# Shaping a nanobody against a DUF465 domain-containing protein

Target, a DUF465 domain-containing protein from Rhodobacterales: MMTAKDRVRAFSLKLRMAVLKDRREELKQRILQELKRPAPCAQTLRMLKRRKLSLKDELARHEGLLRTLDAMQSQPDRDMGRA

Starting nanobody (numbered sequentially along the chain): EVQLVESGGGLVQPGGSLTLSCAASGSISSIYGHAWYRQAPGKKRELVAGIVGSDIILYMDSVKGRFTISRDNAKNSVYLQMNSLRAEDTAVYYCAALVVLRSGSLSEYWGQGTLVTVSS

Structure prediction before any mutation:
Amino acid sequence: MMTAKDRVRAFSLKLRMAVLKDRREELKQRILQELKRPAPCAQTLRMLKRRKLSLKDELARHEGLLRTLDAMQSQPDRDMGRA
Amino acid sequence: EVQLVESGGGLVQPGGSLTLSCAASGSISSIYGHAWYRQAPGKKRELVAGIVGSDIILYMDSVKGRFTISRDNAKNSVYLQMNSLRAEDTAVYYCAALVVLRSGSLSEYWGQGTLVTVSS
């Protein structure tokens, strides 16, 4: 089955991973801020932690796809993926 | 819920310069990144440049050193400065906004595109 995601180049995938990592860091900071409150809201913490877990799963999917695309493309410049 | 409007396209000679602009409106606080894509006739759409947060910037290899992506948060706008333009840069250029959903999936919002033609 072909999807729009299967047509994404490795470069586009790296951008998407950068976005997801940035959102994950924001959620980490929001959790820390909530824990510093005099009366942290358990409901808020559960929501933030669930969203953070969902990002971990999404990042894992993107990492797997990037590995597959890199293998298919034969990468002659090995430092390209670190930019 | 995010609307994007590109401008700045046109006809330019090889070696010339253009600045593309992208103004965002709507739910702009949900945007985690911006990108410029391009699509030449009969070809697949390709990522040209992206900007994430305050300091993460990515370029495709063929435009590196010639194109610069930047953002002005006060104007909710993203720019692509294109220098040393070549015939192969001819394409419709699209601005995209990258939003992360509660599920962790990305959603992309697109502008209508602006045509850049590099021809003598």
């Amino acid at each position: 089955m072909m999807t729009a995601k299967d047509r994404v180049r490795a470069f586009s995938l790296k951008l998407r991973m950068a976005v997801l990592k940035d959102r994950r860091e924001e959620l980490k900071q929001r959790i820390l801020q909530e824990l510093k409150r005099p009366a942290p809201c358990a409901q808020t913490l559960r929501m933030l932690k669930r969203r953070k877990l969902s990002l971990k799963d999404e990042l894992a999917r993107h990492e797997g796809l990037l590995r597959t695309l890199d293998a298919m493309q034969s990468q002659p410049d090995r430092d390209m993926g670190r930019a | 819920e995010v609307q994007l409007v590109e401008s700045g396209g046109g006809l330019v000679q090889p070696g010339g310069s253009l600045t593309l602009s992208c103004a965002a409106s709507g739910s702009i606080s949900s945007i985690y990144g911006h990108a410029w894509y391009r699509q030449a006739p009969g070809k697949k759409r390709e990522l040209v440049a992206g900007i994430v947060g305050s300091d993460i910037i990515l370029y495709m290899d063929s435009v590196k050193g010639r194109f610069t992506i930047s953002r002005d948060n006060a104007k909710n706008s993203v720019y692509l400065q294109m220098n040393s333009l070549r015939a192969e840069d001819t394409a419709v250029y699209y601005c995209a906004a990258l939003v992360v959903l509660r599920s962790g999936s990305l959603s992309e919002y697109w502008g209508q595109g602006t045509l850049v033609t590099v021809s003598s």

All structures and outcomes here are computed predictions, and none has been tested in an experiment.

## The CDR loops and the target's helices

Step 1. Which direction does predicted affinity move with the binder replacement G104A?

Result: Nowhere much, so the starting design remains the running best. In CDR3, Gly104 only grazes target Leu20, Ser54, Leu55 and Glu58. Alanine adds a methyl group and rests against target Ser54 and Leu55, to no clear benefit.

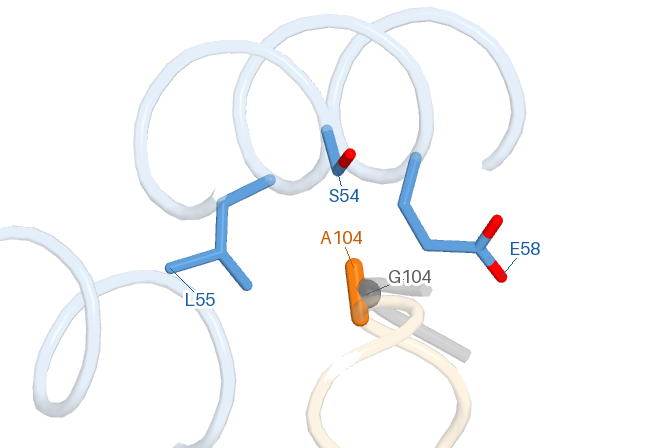
G104A beside target Ser54, Leu55 and Glu58, with the old side chain gray, the new one orange and target residues blue. Throughout, dashed lines are the polar contacts of just the one model drawn; the discussion ignores those that don't recur across predictions.

Step 2. What happens to binding in the variant with L58Y, V100P, S105T and L106T?

Result: It is predicted to go down. In the running best, Leu58 lies against target Phe11 and Leu15, Val100 against target Leu20 and Arg23, and Leu106 against target Arg16, Val19 and Leu20. The variant has no reliable pose. Disturbed nonpolar packing is a plausible cause, but no single replacement can be blamed.

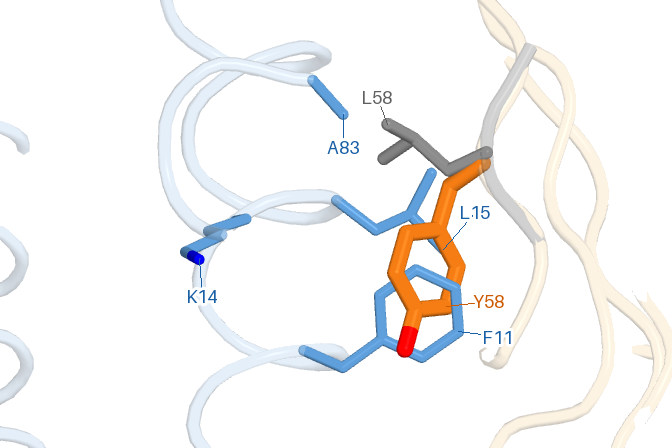
L58Y near target Phe11, Lys14 and Leu15, with the variant laid onto the earlier pose.

Step 3. Statement: V52P, L58G, L98M and L106G together would impair recognition of the target. True?

Result: True, recognition is predicted to suffer. All four original residues make packing contacts, including Val52 with target Ala18, Val19 and Asp22, and Leu98 with target Leu15 and Val19. The variant cannot be placed with confidence. The glycines may leave gaps and proline may distort CDR2, though their effects cannot be separated.

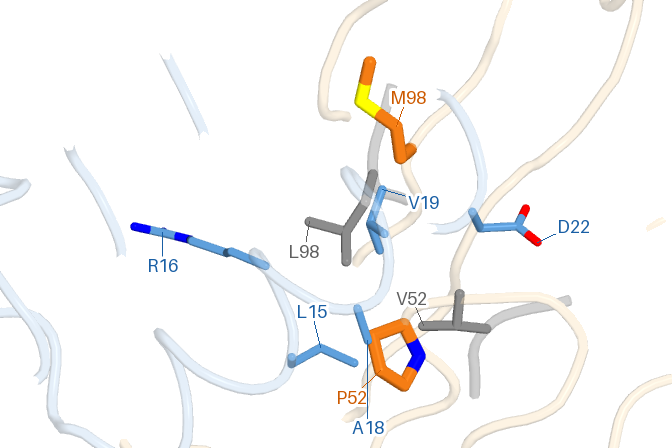
V52P and L98M near target Leu15, Ala18, Val19 and Asp22, with the variant laid onto the earlier pose.

Step 4. How would G33A, L58F, Y59R and S105F change the binder's engagement with the target?

Result: They weaken predicted engagement. Binder Gly33, Tyr59 and Ser105 only brush target Val19, Phe11 and Glu58, respectively, while binder Leu58 is already packed against the target. Added bulk may fit poorly, but the variant's pose is too uncertain to show where.

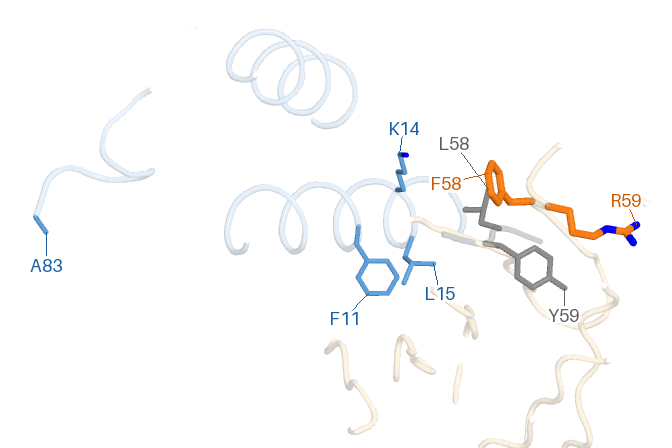
L58F and Y59R near target Phe11, Lys14 and Leu15.

Step 5. What happens to binding when the binder carries I51F, L58Y, L98F and G104K?

Result: Binding is expected to deteriorate. Aromatic rings replace three aliphatic side chains around target Leu15, which binder Leu58 and Leu98 cover and Ile51 skims. Crowding is possible, but no dependable pose emerges, and the lysine may also contribute.

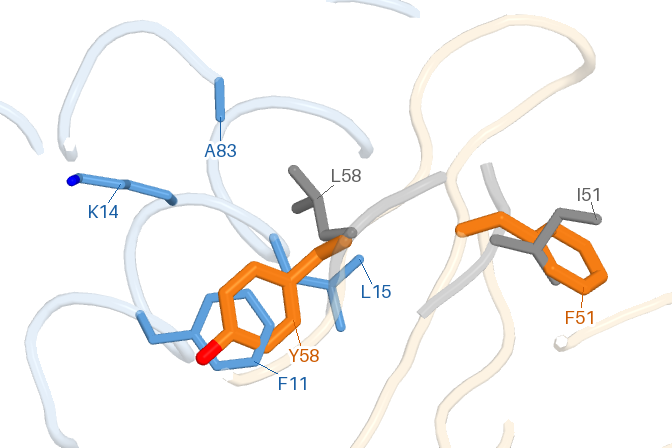
L58Y and I51F near target Phe11, Lys14 and Leu15, with the variant laid onto the earlier pose.

## Around target Asp22 and Arg51

Step 6. Which bin does G53A belong in: stronger binder, weaker binder or no change?

Result: Stronger binder, by prediction, and it becomes the running best. Gly53 has no lasting target contact, whereas Ala53 makes a backbone hydrogen bond to target Asp22. Binder Ser54 also gains backbone and side-chain hydrogen bonds to that aspartate. Alanine is less flexible than glycine and may hold CDR2 in a shape that suits the carboxylate.

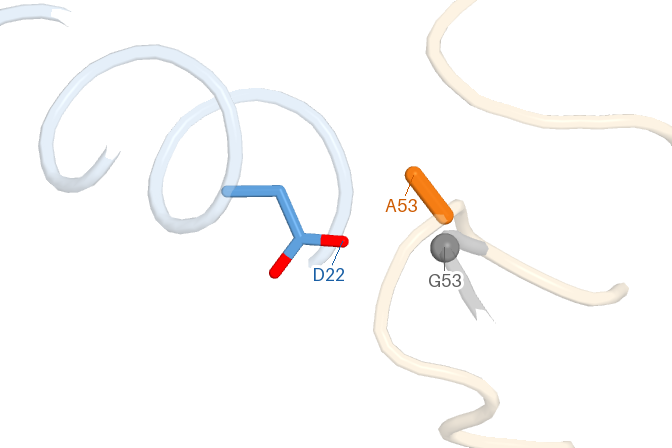
G53A beside target Asp22.

Step 7. Which direction does predicted affinity move with V100A, R102K, S103T and S105T?

Result: Downward. Ala100 still meets target Arg23 but loses valine's contact with target Leu20. Lys102 keeps a positive charge near target Arg51, Thr103 gains a backbone hydrogen bond to target Ser54, and Thr105 remains peripheral. The lost nonpolar contact is a likely cost, though it is not isolated.

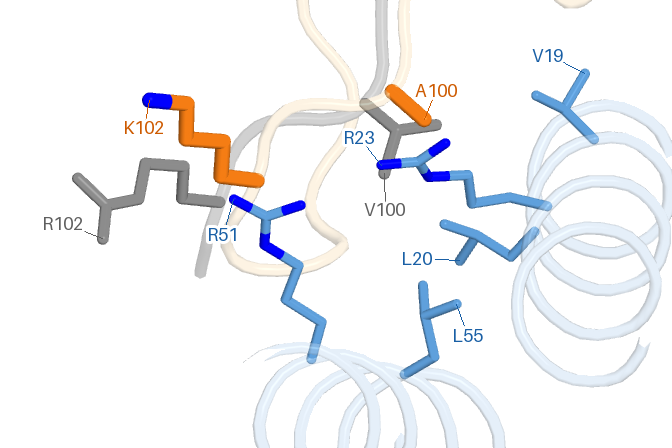
V100A and R102K near target Leu20, Arg23 and Arg51.

Step 8. What happens to binding in the binder's S54G variant?

Result: It is predicted to go down. Glycine loses both the side-chain and backbone hydrogen bonds to target Asp22, and new packing of binder Ile56 against target Ala18 does not compensate. This suggests that the serine's bonds contribute to the gain in step 6.

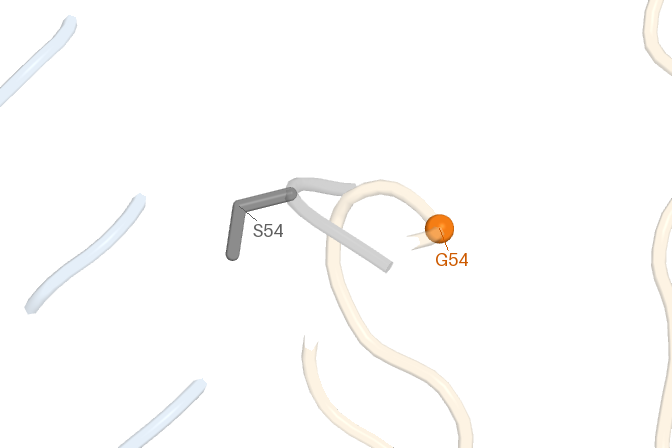
S54G, with the old binder laid onto the new pose and no target residue close enough to draw.

Step 9. Statement: R102P would impair recognition of the target. True?

Result: Not true; predicted recognition stays about steady, and Arg102 is retained. It leans against target Arg51, bringing like charges together, while proline hardly reaches that residue. Lost packing may offset the relief from repulsion, or the contact may matter little.

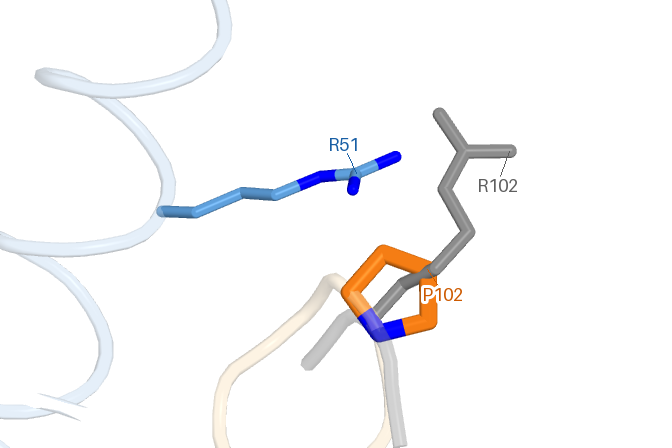
R102P beside target Arg51.

## CDR1 and CDR3 at the charged patches

Step 10. How would Y32I change the binder's engagement with the target?

Result: It greatly weakens predicted engagement. Tyr32 in CDR1 both packs against and hydrogen-bonds to target Arg23 and Glu26. The isoleucine variant has no trustworthy pose. A shorter, wholly nonpolar side chain probably suits this charged patch poorly.

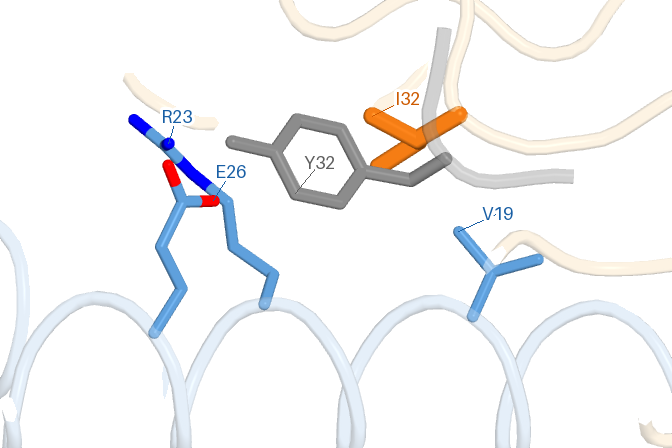
Y32I near target Val19, Arg23 and Glu26.

Step 11. What happens to binding when the binder carries R102E?

Result: Binding is expected to stay about level, so the running best stands. Glutamate keeps the packing against target Arg51 and turns a like-charge pairing into a salt bridge. The contacts do not explain why this brings no gain.

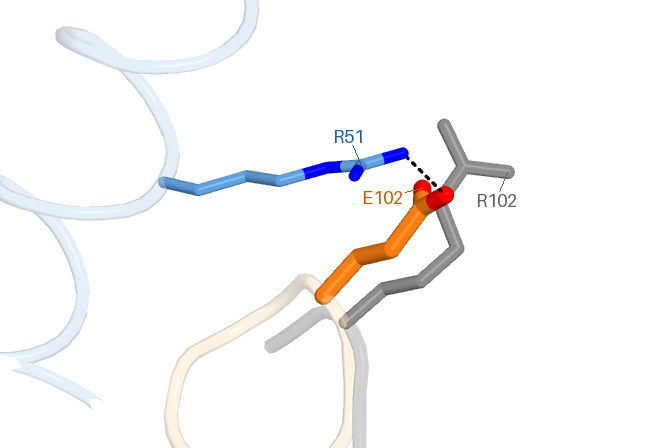
R102E beside target Arg51.

Step 12. Which bin does Y32R belong in: stronger binder, weaker binder or no change?

Result: Stronger binder, as modelled, so Y32R joins G53A in the running best. Arginine trades tyrosine's contacts with target Arg23 and Glu26 for a salt bridge to target Asp22, while binder Leu98 loses its packing against target Leu15. Together with step 10, this suggests that position 32 needs reach and a polar tip, with a positive charge especially suited to the nearby acids.

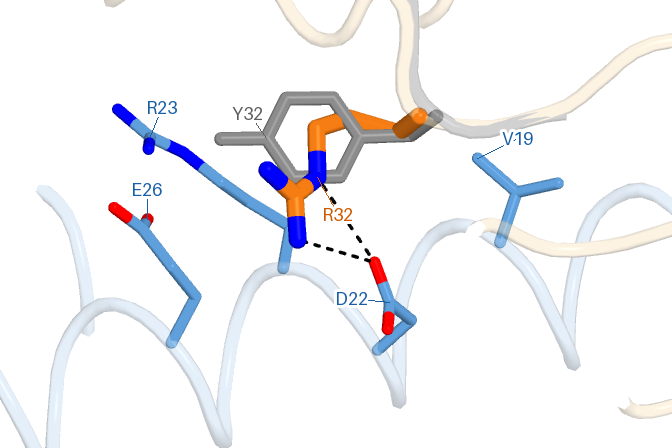
Y32R near target Asp22, Arg23 and Glu26.

Step 13. Which direction does predicted affinity move with R32Y, G50A, Y59V and G104D?

Result: Sharply downward. The reversion removes the arginine that pairs with target Asp22, and Asp104 might be repelled by target Glu58. Tyrosine serves in earlier designs, so the other replacements probably share the blame, but there is no reliable pose to inspect.

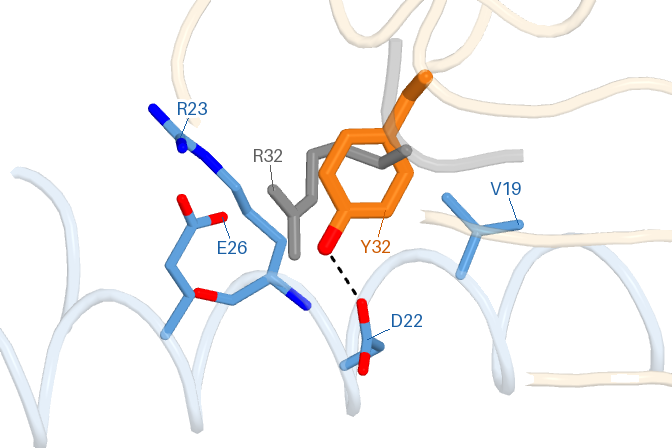
R32Y near target Asp22, Arg23 and Glu26.

Step 14. What happens to binding in the G104R variant?

Result: It is predicted to go down. Arg104 settles against target Ser54 without forming a salt bridge to target Glu58. Binder Leu98 regains target Leu15, but binder Leu106 loses target Leu20. Since alanine is tolerated here, the much larger side chain may be shifting CDR3.

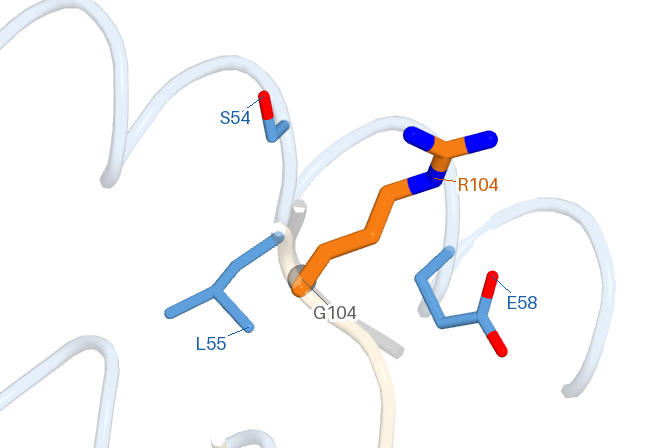
G104R near target Ser54, Leu55 and Glu58.

Step 15. Statement: R102P would impair recognition now that the binder carries Arg32. True?

Result: Not true; computed recognition again holds about steady, and the replacement is not kept. This time proline maintains packing against target Arg51 while removing the like charge, and binder Leu98 regains target Leu15. Position 102 appears tolerant of very different side chains.

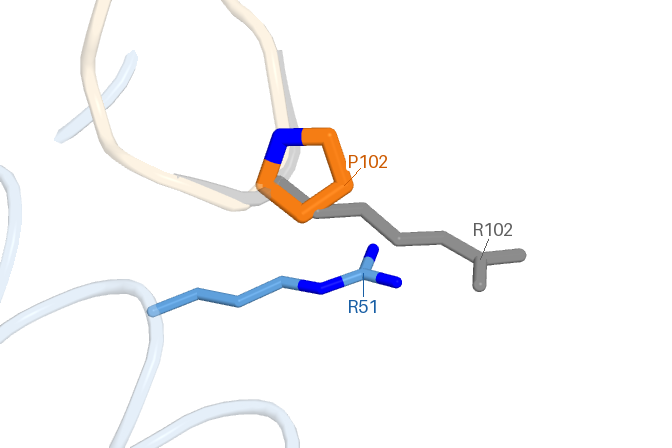
R102P next to target Arg51.

## Along the helix from target Phe11 to Asp22

Step 16. How would I56K change the binder's engagement with the target?

Result: It leaves predicted engagement about unchanged, and Ile56 stays. Neither side chain makes a persistent target contact from this CDR2 position. Binder Arg32 comes close to the like-charged target Arg23, with no evident net cost.

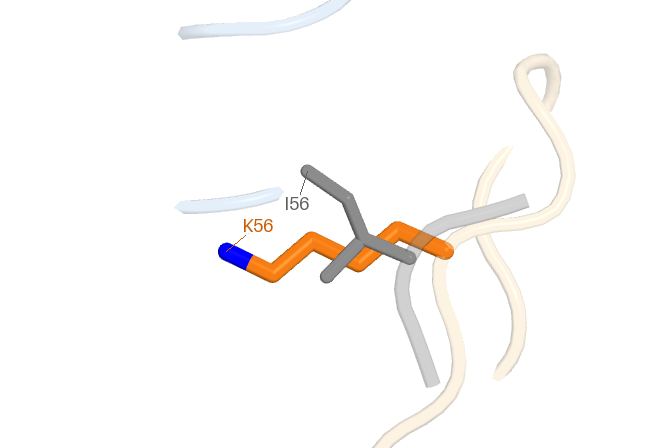
I56K, with no target residue close enough to draw.

Step 17. What happens to binding when the binder carries G50M, I51T, Y59D and S105N?

Result: Binding is expected to deteriorate severely. Met50 packs against target Leu15 and Ala18, where glycine made only faint contact, and the other replaced positions lose their light touches. Binder Ala35 and Leu98 gain packing against target Leu15, but binder Leu47 loses it. Binder Arg32 also loses its salt bridge to target Asp22 and approaches target Arg23. Methionine may wedge the surfaces out of register, although its effect is not isolated.

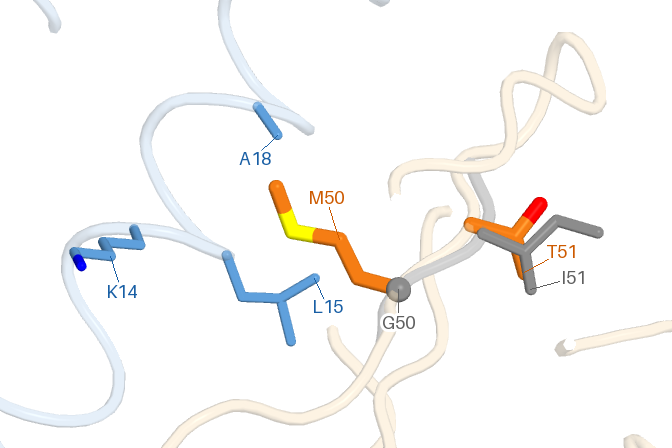
G50M and I51T near target Lys14, Leu15 and Ala18, with the old binder laid onto the new pose.

Step 18. Which bin does G33V belong in: stronger binder, weaker binder or no change?

Result: A far weaker binder, by prediction. Gly33 lightly touches target Val19, and the valine variant finds no convincing pose. There may be no room for a side chain, or CDR1 may need glycine's backbone freedom. Either would fit the decline in step 4, which includes G33A.

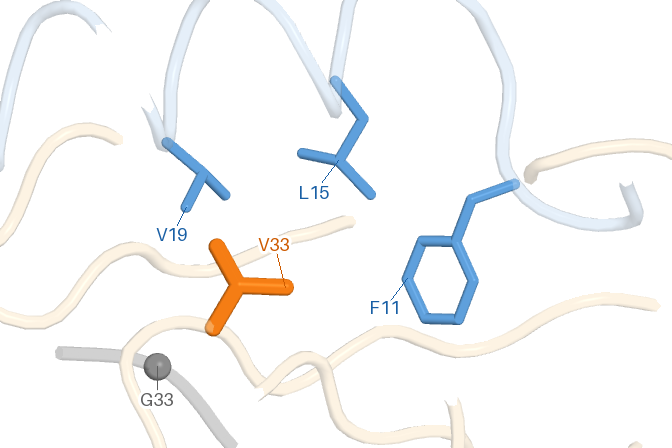
G33V near target Phe11, Leu15 and Val19.

Step 19. Which direction does predicted affinity move with V52T, R102P, L106I and E108I?

Result: Upward, and all four enter the running best. Thr52 preserves valine's packing against target Ala18, Val19 and Asp22 and adds a hydrogen bond to the aspartate. Pro102 rests against target Arg51 without repulsion, Ile106 keeps leucine's contacts, and Ile108 gives up a salt bridge to target Arg16. Binder Ala53 renews its backbone bond to target Asp22, and binder Leu98 regains target Leu15. Threonine's hydroxyl is an appealing explanation, but the credit belongs to the group.

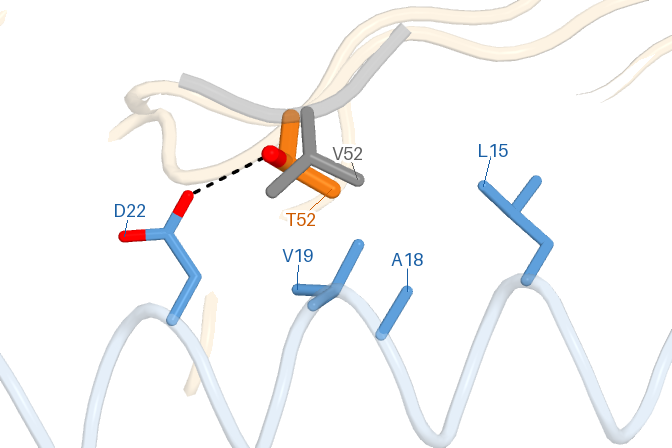
V52T near target Ala18, Val19 and Asp22.

## The whole interface

The overall best design carries Y32R, V52T, G53A, R102P, L106I and E108I. It is predicted to bind far better than the start, with moderate confidence in the modelled interface.

Final sequence: EVQLVESGGGLVQPGGSLTLSCAASGSISSIRGHAWYRQAPGKKRELVAGITASDIILYMDSVKGRFTISRDNAKNSVYLQMNSLRAEDTAVYYCAALVVLPSGSISIYWGQGTLVTVSS

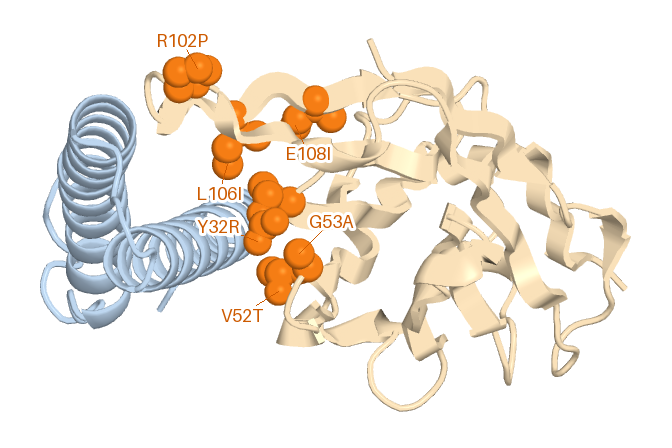
The final complex, with the target pale blue, the binder pale orange and side chains that differ from the start as orange spheres.

The predictions favor a binder that surrounds target Asp22 with polar partners: hydroxyls from Thr52 and Ser54, backbone bonds from Ala53 and Ser54, and a positive charge from Arg32, which also pairs with target Glu26 in the final model.

They also favor keeping medium-sized nonpolar side chains along that helix. Binder Leu47, Leu58 and Met60 gather around target Phe11, while binder Leu98, Val100 and Ile106 cover target Leu15, Val19 and Leu20. Binder positions 56 and 102 appear permissive, and the salt bridge from position 108 can be spared, at least in the final combination.

On the binder, the predictions argue against a short nonpolar residue at 32, glycine at 54, and bulky replacements for Gly33 or Gly104. Less certainly, since the evidence comes from combined replacements, they favor leaving Gly50 small and avoiding both shrunken and aromatic side chains at the nonpolar packing positions.